The target is a manganese transport regulator from Armatimonadota, possibly a single domain of the full protein. The site is a mostly helical surface where leucines and alanines lie among charged residues, next to the chain's C-terminal tail. The binder is a nanobody.

Target sequence: MTNRFQRTRDDHSRERAEDYVELIDSLTHDKGEARAVDMADRLGISHVSVSRTLQRLKRDGYVTMEPYRSIFLTDKGKALAGAARERHDLVLRFLLALGVPAEVADTDAEGIEHHVSDETLAAMRKFLKPTP

Starting nanobody: QVKLQESGGGLVQPGGSLRLSCASSVPLSNLIFVGWYRQAPGKQRELVAGINEGYRTIYADSVKGRFTISRDDAKNTVFLQMNSLTTEDTAVYYCNAAGVVRSRGLGYWGQGTQVTVSS

Structure prediction before any mutation:
């Protein structure tokens, strides 16, 4: 069984990986490529921090990259980005259904989506389904 | 670009009724949430009632039992039936619709319609 401290570290590690692959996917779509400098600007952190995380993601099989060039998602990276995007959409739809204004809901969904349990996500899905 | 057009506002006596309409320029099935907000002078805009894509409704506590939100997908229109109106219901009523495009929430607002409840 995962203890409290291990779950917390796992959540933060997963959150970082999910945020990075989502951002890479977004930059590739919006700008045609994802580069570490654009990621650092978007995340508001140092290029050193971004490079360290990208090396970890490369080691873990989520991305491929060469120094000073575009970053590409692997199939594993695309799968993680897709799953994270689906969770984001669910949380966002739930907040909108509560009447949270769209701009606020988008920000809040990003902030909480990595920290909800599967049971909570299932409850959100049930809430969003049509009532008879 | 989603356009929302409100109608049905006006002056009414206490205890009276009004029905607001919000016509959407796109099918309501393209929208996750459609609702009514109101803003009285000197107050913050507040959610009055909403209906999501799954037809689940929500209401502010102050209007439960008196107001009913509904939608007609064939007419691309959301309605707010307001009964038993009081002076506390006097406000500008805004239609709001929300959608998701590329995993981003987008909000659309109508221009508002005045509801005035007075003797």
């Amino acid at each position: 069984m995962t203890n409290r401290f291990q779950r917390t570290r796992d959540d933060h590690s997963r959150e970082r990986a999910e945020d990075y692959v989502e951002l890479i996917d977004s930059l590739t779509h919006d700008k045609g490529e994802a580069r570490a400098v654009d990621m650092a600007d978007r995340l508001g952190i140092s290029h050193v921090s971004v490079s360290r995380t990208l090396q970890r993601l490369k080691r873990d099989g989520y991305v491929t990259m060469e120094p000073y060039r575009s970053i590409f998602l692997t199939d594993k990276g695309k799968a993680l980005a897709g799953a994270a995007r689906e969770r984001h959409d669910l949380v966002l739809r739930f907040l909108l259904a509560l009447g949270v204004p769209a701009e606020v809901a988008d920000t809040d969904a990003e902030g909480i989506e990595h920290h909800v349990s599967d049971e909570t996500l299932a409850a959100m899905r049930k809430f969003l389904k049509p009532t008879p | 670009q989603v356009k929302l057009q409100e109608s049905g506002g006006g002056l009414v006596q206490p205890g009276g009724s009004l029905r607001l309409s919000c016509a959407s320029s796109v099918p309501l099935s393209n929208l996750i949430f459609v609702g009514w907000y109101r803003q009285a002078p000197g107050k913050q805009r507040e959610l009055v009632a909403g209906i999501n894509e799954g037809y689940r409704t929500i209401y502010a506590d102050s209007v439960k039992g008196r107001f009913t939100i509904s939608r007609d997908d064939a007419k691309n229109t959301v309605f707010l039936q307001m009964n038993s109106l009081t002076t506390e219901d006097t406000a500008v009523y805004y239609c709001n619709a929300a959608g998701v495009v590329r995993s981003r929430g987008l909000g659309y607002w109508g221009q508002g319609t005045q509801v005035t409840v007075s003797s």

All structures and outcomes here are computed predictions, with no experimental confirmation. Numbering runs sequentially along each chain, without an antibody scheme, and residues belong to the nanobody unless marked as the target's. Each mutant is made from and compared with the current lead, initially the starting nanobody.

## Mutant 1: Arg56Glu + Arg102Met + Gly107Tyr

In CDR2, Arg56 rests against target Phe127 and hydrogen-bonds to its backbone. In CDR3, Arg102 meets target His29 and Gly107 grazes target Ala102. Predicted affinity falls, and no reliable pose emerges. Glutamate cannot donate arginine's hydrogen bond, though any of the three changes could be responsible.

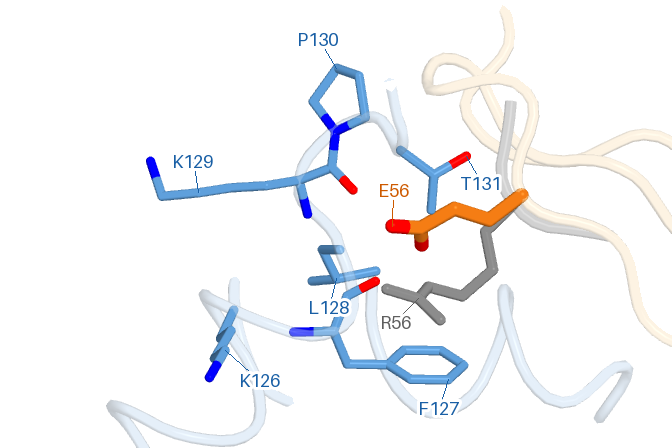
Arg56Glu overlaid on the earlier pose near target Phe127 and Leu128, with the old side chain gray, the new one orange and target residues blue. These views use one predicted model apiece and draw its polar contacts as dashes; the text counts only contacts that most of the models share.

## Mutant 2: Ile32Phe

Ile32 in CDR1 lies against target Arg93 and Leu96. The mutant underperforms in silico. Its placement is uncertain, but since both side chains are hydrophobic, the ring's size or shape may be the problem.

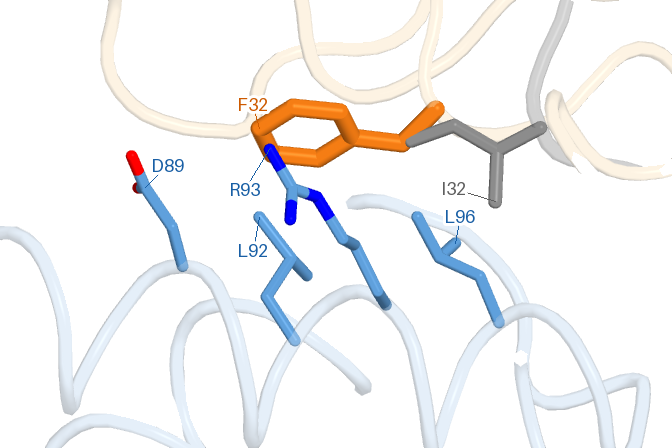
Ile32Phe with target Asp89, Leu92, Arg93 and Leu96.

## Mutant 3: Ile32Leu + Arg56Lys + Gly105Phe

Ile32 contacts target Arg93 and Leu96, Arg56 engages target Phe127, and the backbone of CDR3's Gly105 hydrogen-bonds to target Asp106. This combination is expected to be a weaker binder. Without a dependable pose, crowding by phenylalanine cannot be separated from the two conservative swaps.

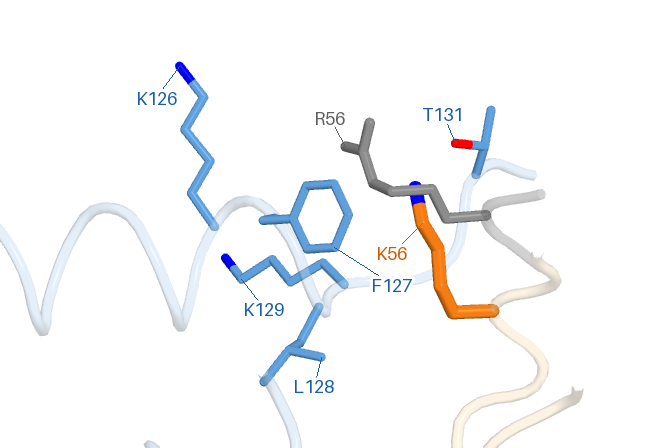
Arg56Lys with target Lys126, Phe127 and Leu128.

## Mutant 4: Phe33Asn + Asn52Ile + Arg104Tyr

Phe33 in CDR1 covers target Leu96, Ala97 and Gly99. Asn52 in CDR2 also touches target Ala97, while Arg104 in CDR3 forms a salt bridge with target Asp106. Predicted affinity falls sharply. The new contacts are unresolved, but losing a hydrophobic ring and a charge pair together could be costly.

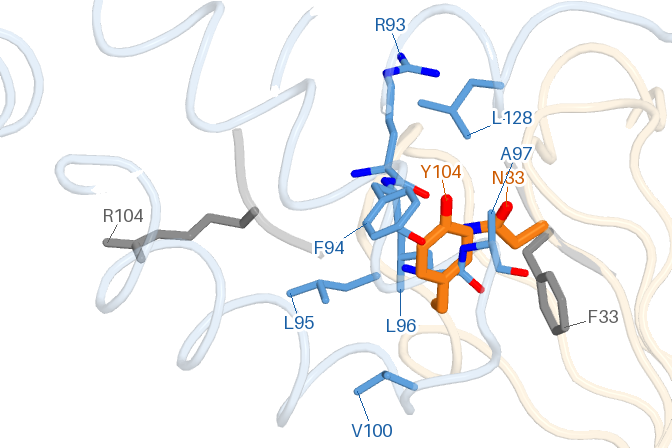
Arg104Tyr and Phe33Asn overlaid on the earlier pose, with target Arg93, Leu96 and Ala97.

## Mutant 5: Arg104Glu

This change reverses the charge of the residue paired with target Asp106. It is predicted to diminish binding. No trustworthy pose results, although repulsion between the two carboxylates is a reasonable inference.

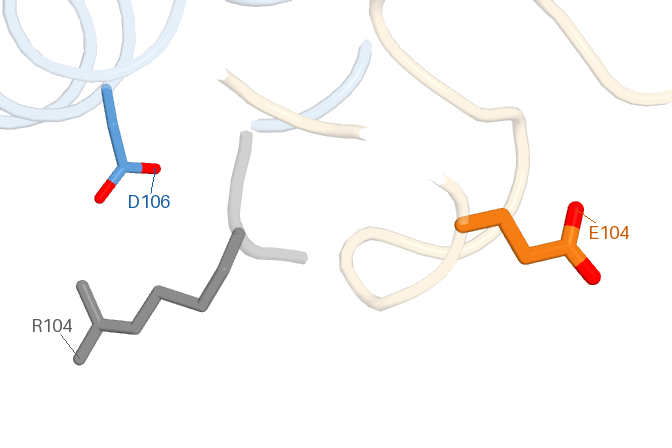
Arg104Glu overlaid on the earlier pose beside target Asp106.

## Mutant 6: Leu106Asp

Leu106 in CDR3 only brushes target Ala102. The mutant is expected to be a far weaker binder and cannot be placed reliably. So light a contact does not explain the loss; a negative charge may be unwelcome near target Glu103 and Asp106.

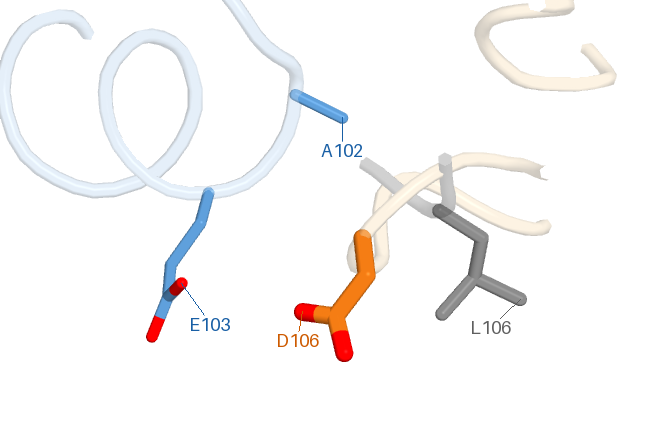
Leu106Asp overlaid on the earlier pose near target Ala102 and Glu103.

## Mutant 7: Phe33Leu + Tyr55Gln + Arg56Ile

Phe33 sits over target Leu96, Ala97 and Gly99. In CDR2, Tyr55 skims target Thr131 and Arg56 bonds to target Phe127. The trio underperforms badly in silico, leaving its pose uncertain. Isoleucine's side chain cannot hydrogen-bond, which is one possible cause among several.

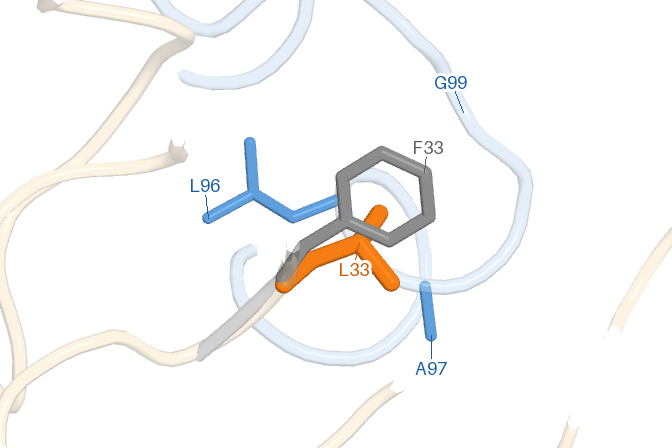
Phe33Leu overlaid on the earlier pose, with target Leu96, Ala97 and Gly99.

## Mutant 8: Glu53Leu

Glu53 in CDR2 makes a salt bridge with target Arg93. Predicted affinity falls steeply, so the starting nanobody remains the current lead. With no credible pose to inspect, one guess is that leucine gives up the charge pair without finding a contact to replace it.

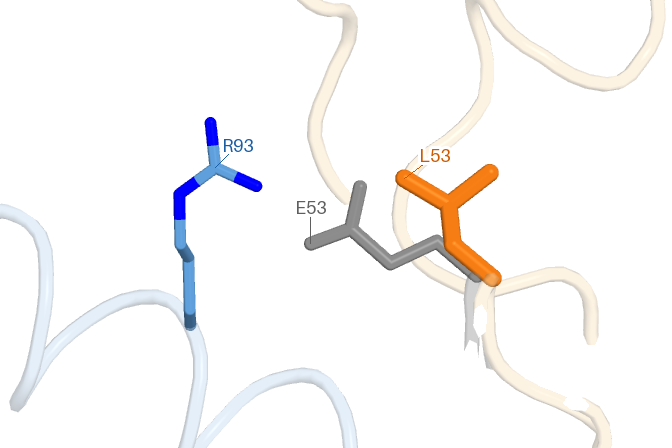
Glu53Leu overlaid on the earlier pose beside target Arg93.

## Mutant 9: Gly99Ala

The nanobody's Gly99, in CDR3, has no consistent contact with the target. Adding a methyl group is predicted to boost binding, and this mutant becomes the current lead. Ala99 only grazes target Leu96, but Asn52 gains a hydrogen bond to the backbone of target Ala97. The benefit may be indirect: alanine allows fewer backbone conformations than glycine and could steady the loop.

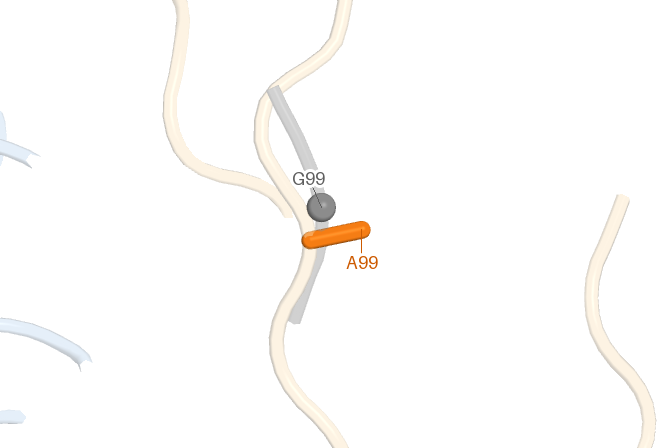
Gly99Ala, with no target residue close enough to be drawn.

## Mutant 10: Phe33Tyr + Gly105Val + Leu106Ile

Phe33 now rests on target Ala97 and Gly99, Gly105 bonds through its backbone to target Asp106, and Leu106 skims target Ala102. Together these changes are predicted to diminish binding greatly. The pose is unclear; the added hydroxyl may fit poorly, or adjacent beta-branched residues may strain CDR3.

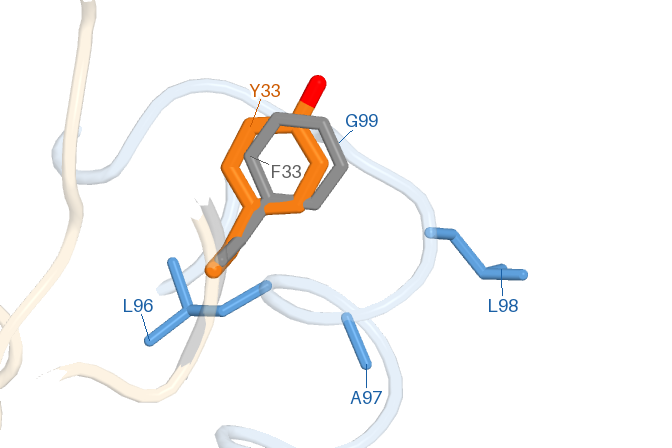
Phe33Tyr overlaid on the earlier pose, with target Leu96, Ala97, Leu98 and Gly99.

## Mutant 11: Glu53Ile

Glu53 still pairs with target Arg93. Predicted affinity rises with isoleucine, and the change joins Gly99Ala in the current lead. Ile53 settles against target Leu128, while Tyr55 gains contact with target Pro130, so hydrophobic packing apparently outweighs the lost salt bridge. Hydrophobicity alone cannot explain this, given leucine's result. Isoleucine's branching nearer the backbone may fit better, or Ala99, absent from the leucine mutant, may matter.

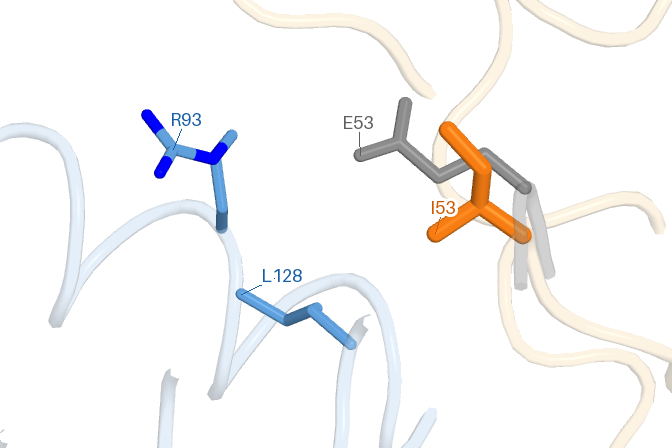
Glu53Ile with target Arg93 and Leu128.

## Mutant 12: Gly105Ala + Leu106Arg + Gly107Ala

Gly105 offers a backbone hydrogen bond to target Asp106, while Leu106 and Gly107 lightly touch target Ala102. The mutant outperforms the current lead in silico, and all three changes carry forward. Ala105 keeps the hydrogen bond and nestles among target Leu92, Leu96 and Ala102, whereas Arg106 and Ala107 stay peripheral. A methyl group filling a small hydrophobic space is a plausible explanation, but no mutant tests it alone.

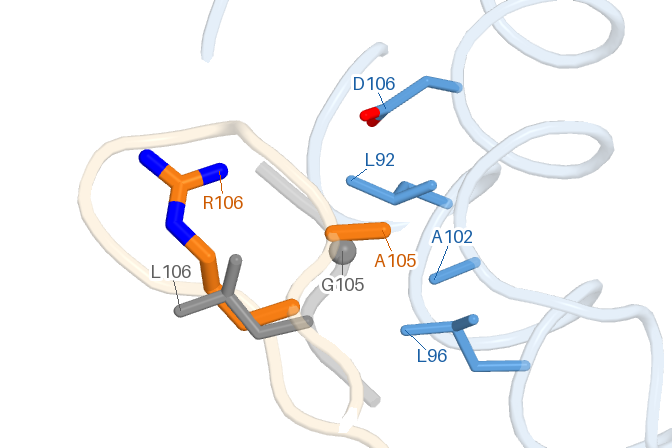
Gly105Ala and Leu106Arg with target Leu92, Leu96, Ala102 and Asp106.

## Mutant 13: Val100Tyr + Ser103Thr + Ala105Pro

In CDR3, Val100 leans on target Leu92 and Arg93. Ser103 hydrogen-bonds to target Asp89 and, through its backbone, target His88. Ala105 contacts target Leu92, Leu96, Ala102 and Asp106. The result is expected to be a much weaker binder.

Tyr100 gains a hydrogen bond to target Asp89, and Phe33 reaches target Leu98. However, Thr103 loses steady contact, Tyr55 leaves target Pro130, and Pro105, lacking an amide hydrogen, still packs but no longer bonds to target Asp106. The lost hydrogen bonds probably outweigh the gains.

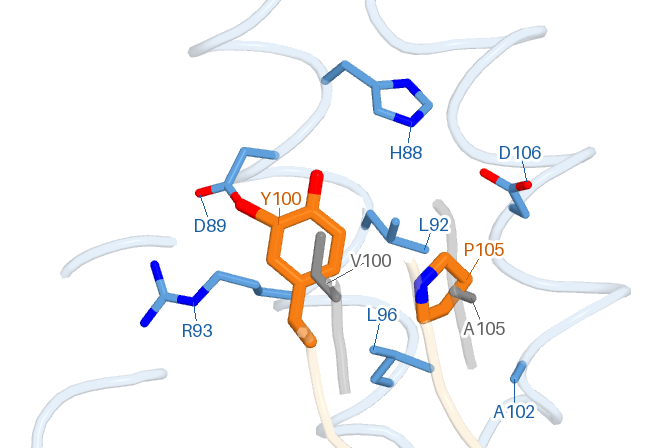
Ala105Pro and Val100Tyr with target His88, Asp89, Leu92, Leu96 and Asp106.

## Mutant 14: Arg104Phe

In the current lead, Arg104 merely brushes target Leu92 and Asp106, without its original salt bridge. Predicted affinity is essentially unchanged, and arginine stays. Phenylalanine makes the same faint contacts, suggesting that a positive charge is dispensable here by this stage.

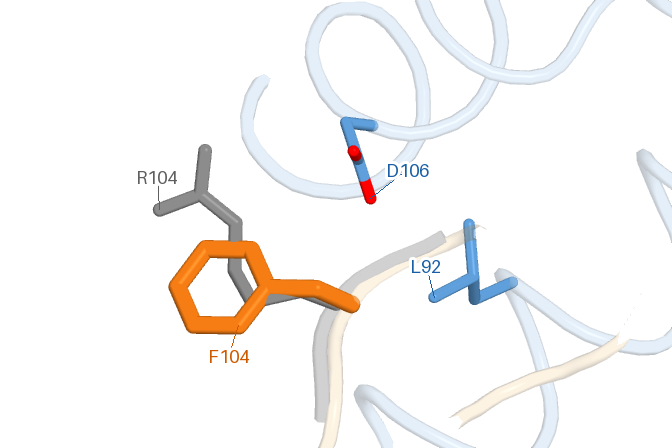
Arg104Phe with target Leu92 and Asp106.

## Mutant 15: Gly54Trp + Ala98Arg + Ala105Glu

Gly54 in CDR2 skirts the target from Phe127 to Thr131. In CDR3, Ala98 and Ala105 both press against target Leu96, with Ala105 also engaging target Leu92, Ala102 and Asp106. The mutant underperforms severely in silico and yields no convincing pose. All three side chains grow, so crowding is plausible, as is a penalty for placing charges on a hydrophobic surface.

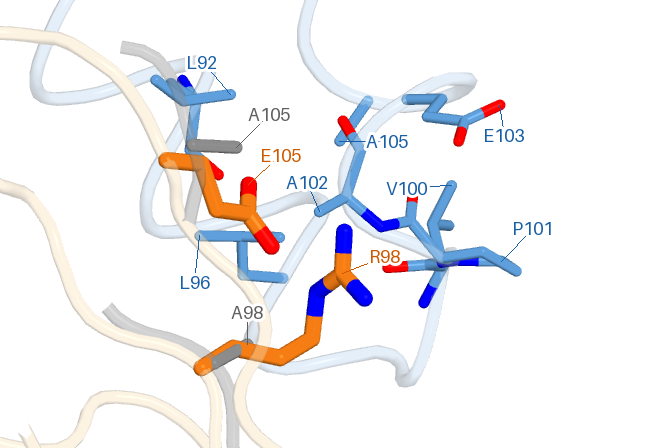
Ala105Glu and Ala98Arg overlaid on the earlier pose, with target Leu92, Leu96, Ala102 and Glu103.

## Mutant 16: Phe33Leu

Phe33 lies against target Ala97 and Gly99. The mutant performs about as well as the current lead in silico and is not adopted. Leucine only grazes target Leu96, Ala97 and Gly99, so the aromatic ring seems unnecessary in this background.

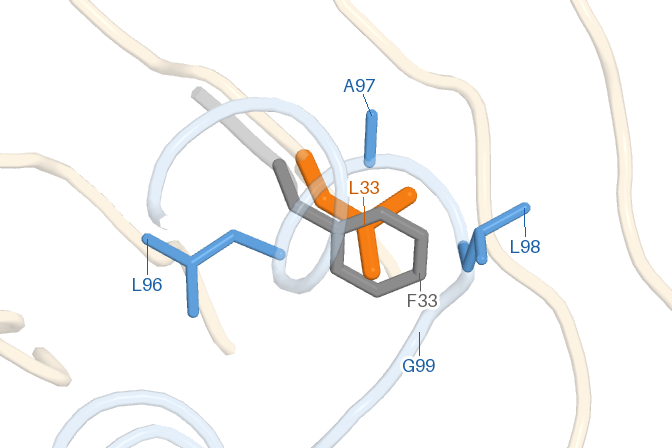
Phe33Leu with target Leu96, Ala97, Leu98 and Gly99.

## The resulting design

The overall best is mutant 12, carrying Glu53Ile + Gly99Ala + Gly105Ala + Leu106Arg + Gly107Ala. It is expected to be a far stronger binder than the starting nanobody, though confidence in its modelled interface is moderate.

Final nanobody: QVKLQESGGGLVQPGGSLRLSCASSVPLSNLIFVGWYRQAPGKQRELVAGINIGYRTIYADSVKGRFTISRDDAKNTVFLQMNSLTTEDTAVYYCNAAAVVRSRARAYWGQGTQVTVSS

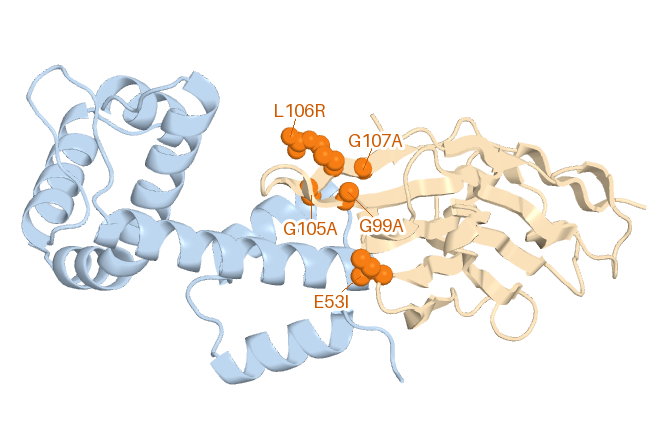
The whole final complex, with the target pale blue, the nanobody pale orange and side chains that differ from the start as orange spheres.

## What this target wants

The predictions favor compact hydrophobic side chains against the target helix bearing Leu92, Arg93, Leu96 and Ala97. The nanobody's Ile32, Ala98, Val100 and Ala105 supply these, with Ala99 perhaps steadying CDR3, and position 33 accepts phenylalanine or leucine. Toward the target's C-terminus, Ile53 and Tyr55 add further packing.

Hydrogen bonds surround this modelled core: Asn52 and Arg56 reach the backbone of target Ala97 and Phe127, Ser103 engages target His88 and Asp89, and the backbone of Ala105 holds target Asp106.

The predictions disfavor acidic residues at nanobody positions 104 and 106, phenylalanine at 32 and leucine at 53, each tested in the starting background. Bulky or charged residues at 98 and 105, proline at 105 and replacements for Arg56 also look risky, although that evidence comes only from combined changes.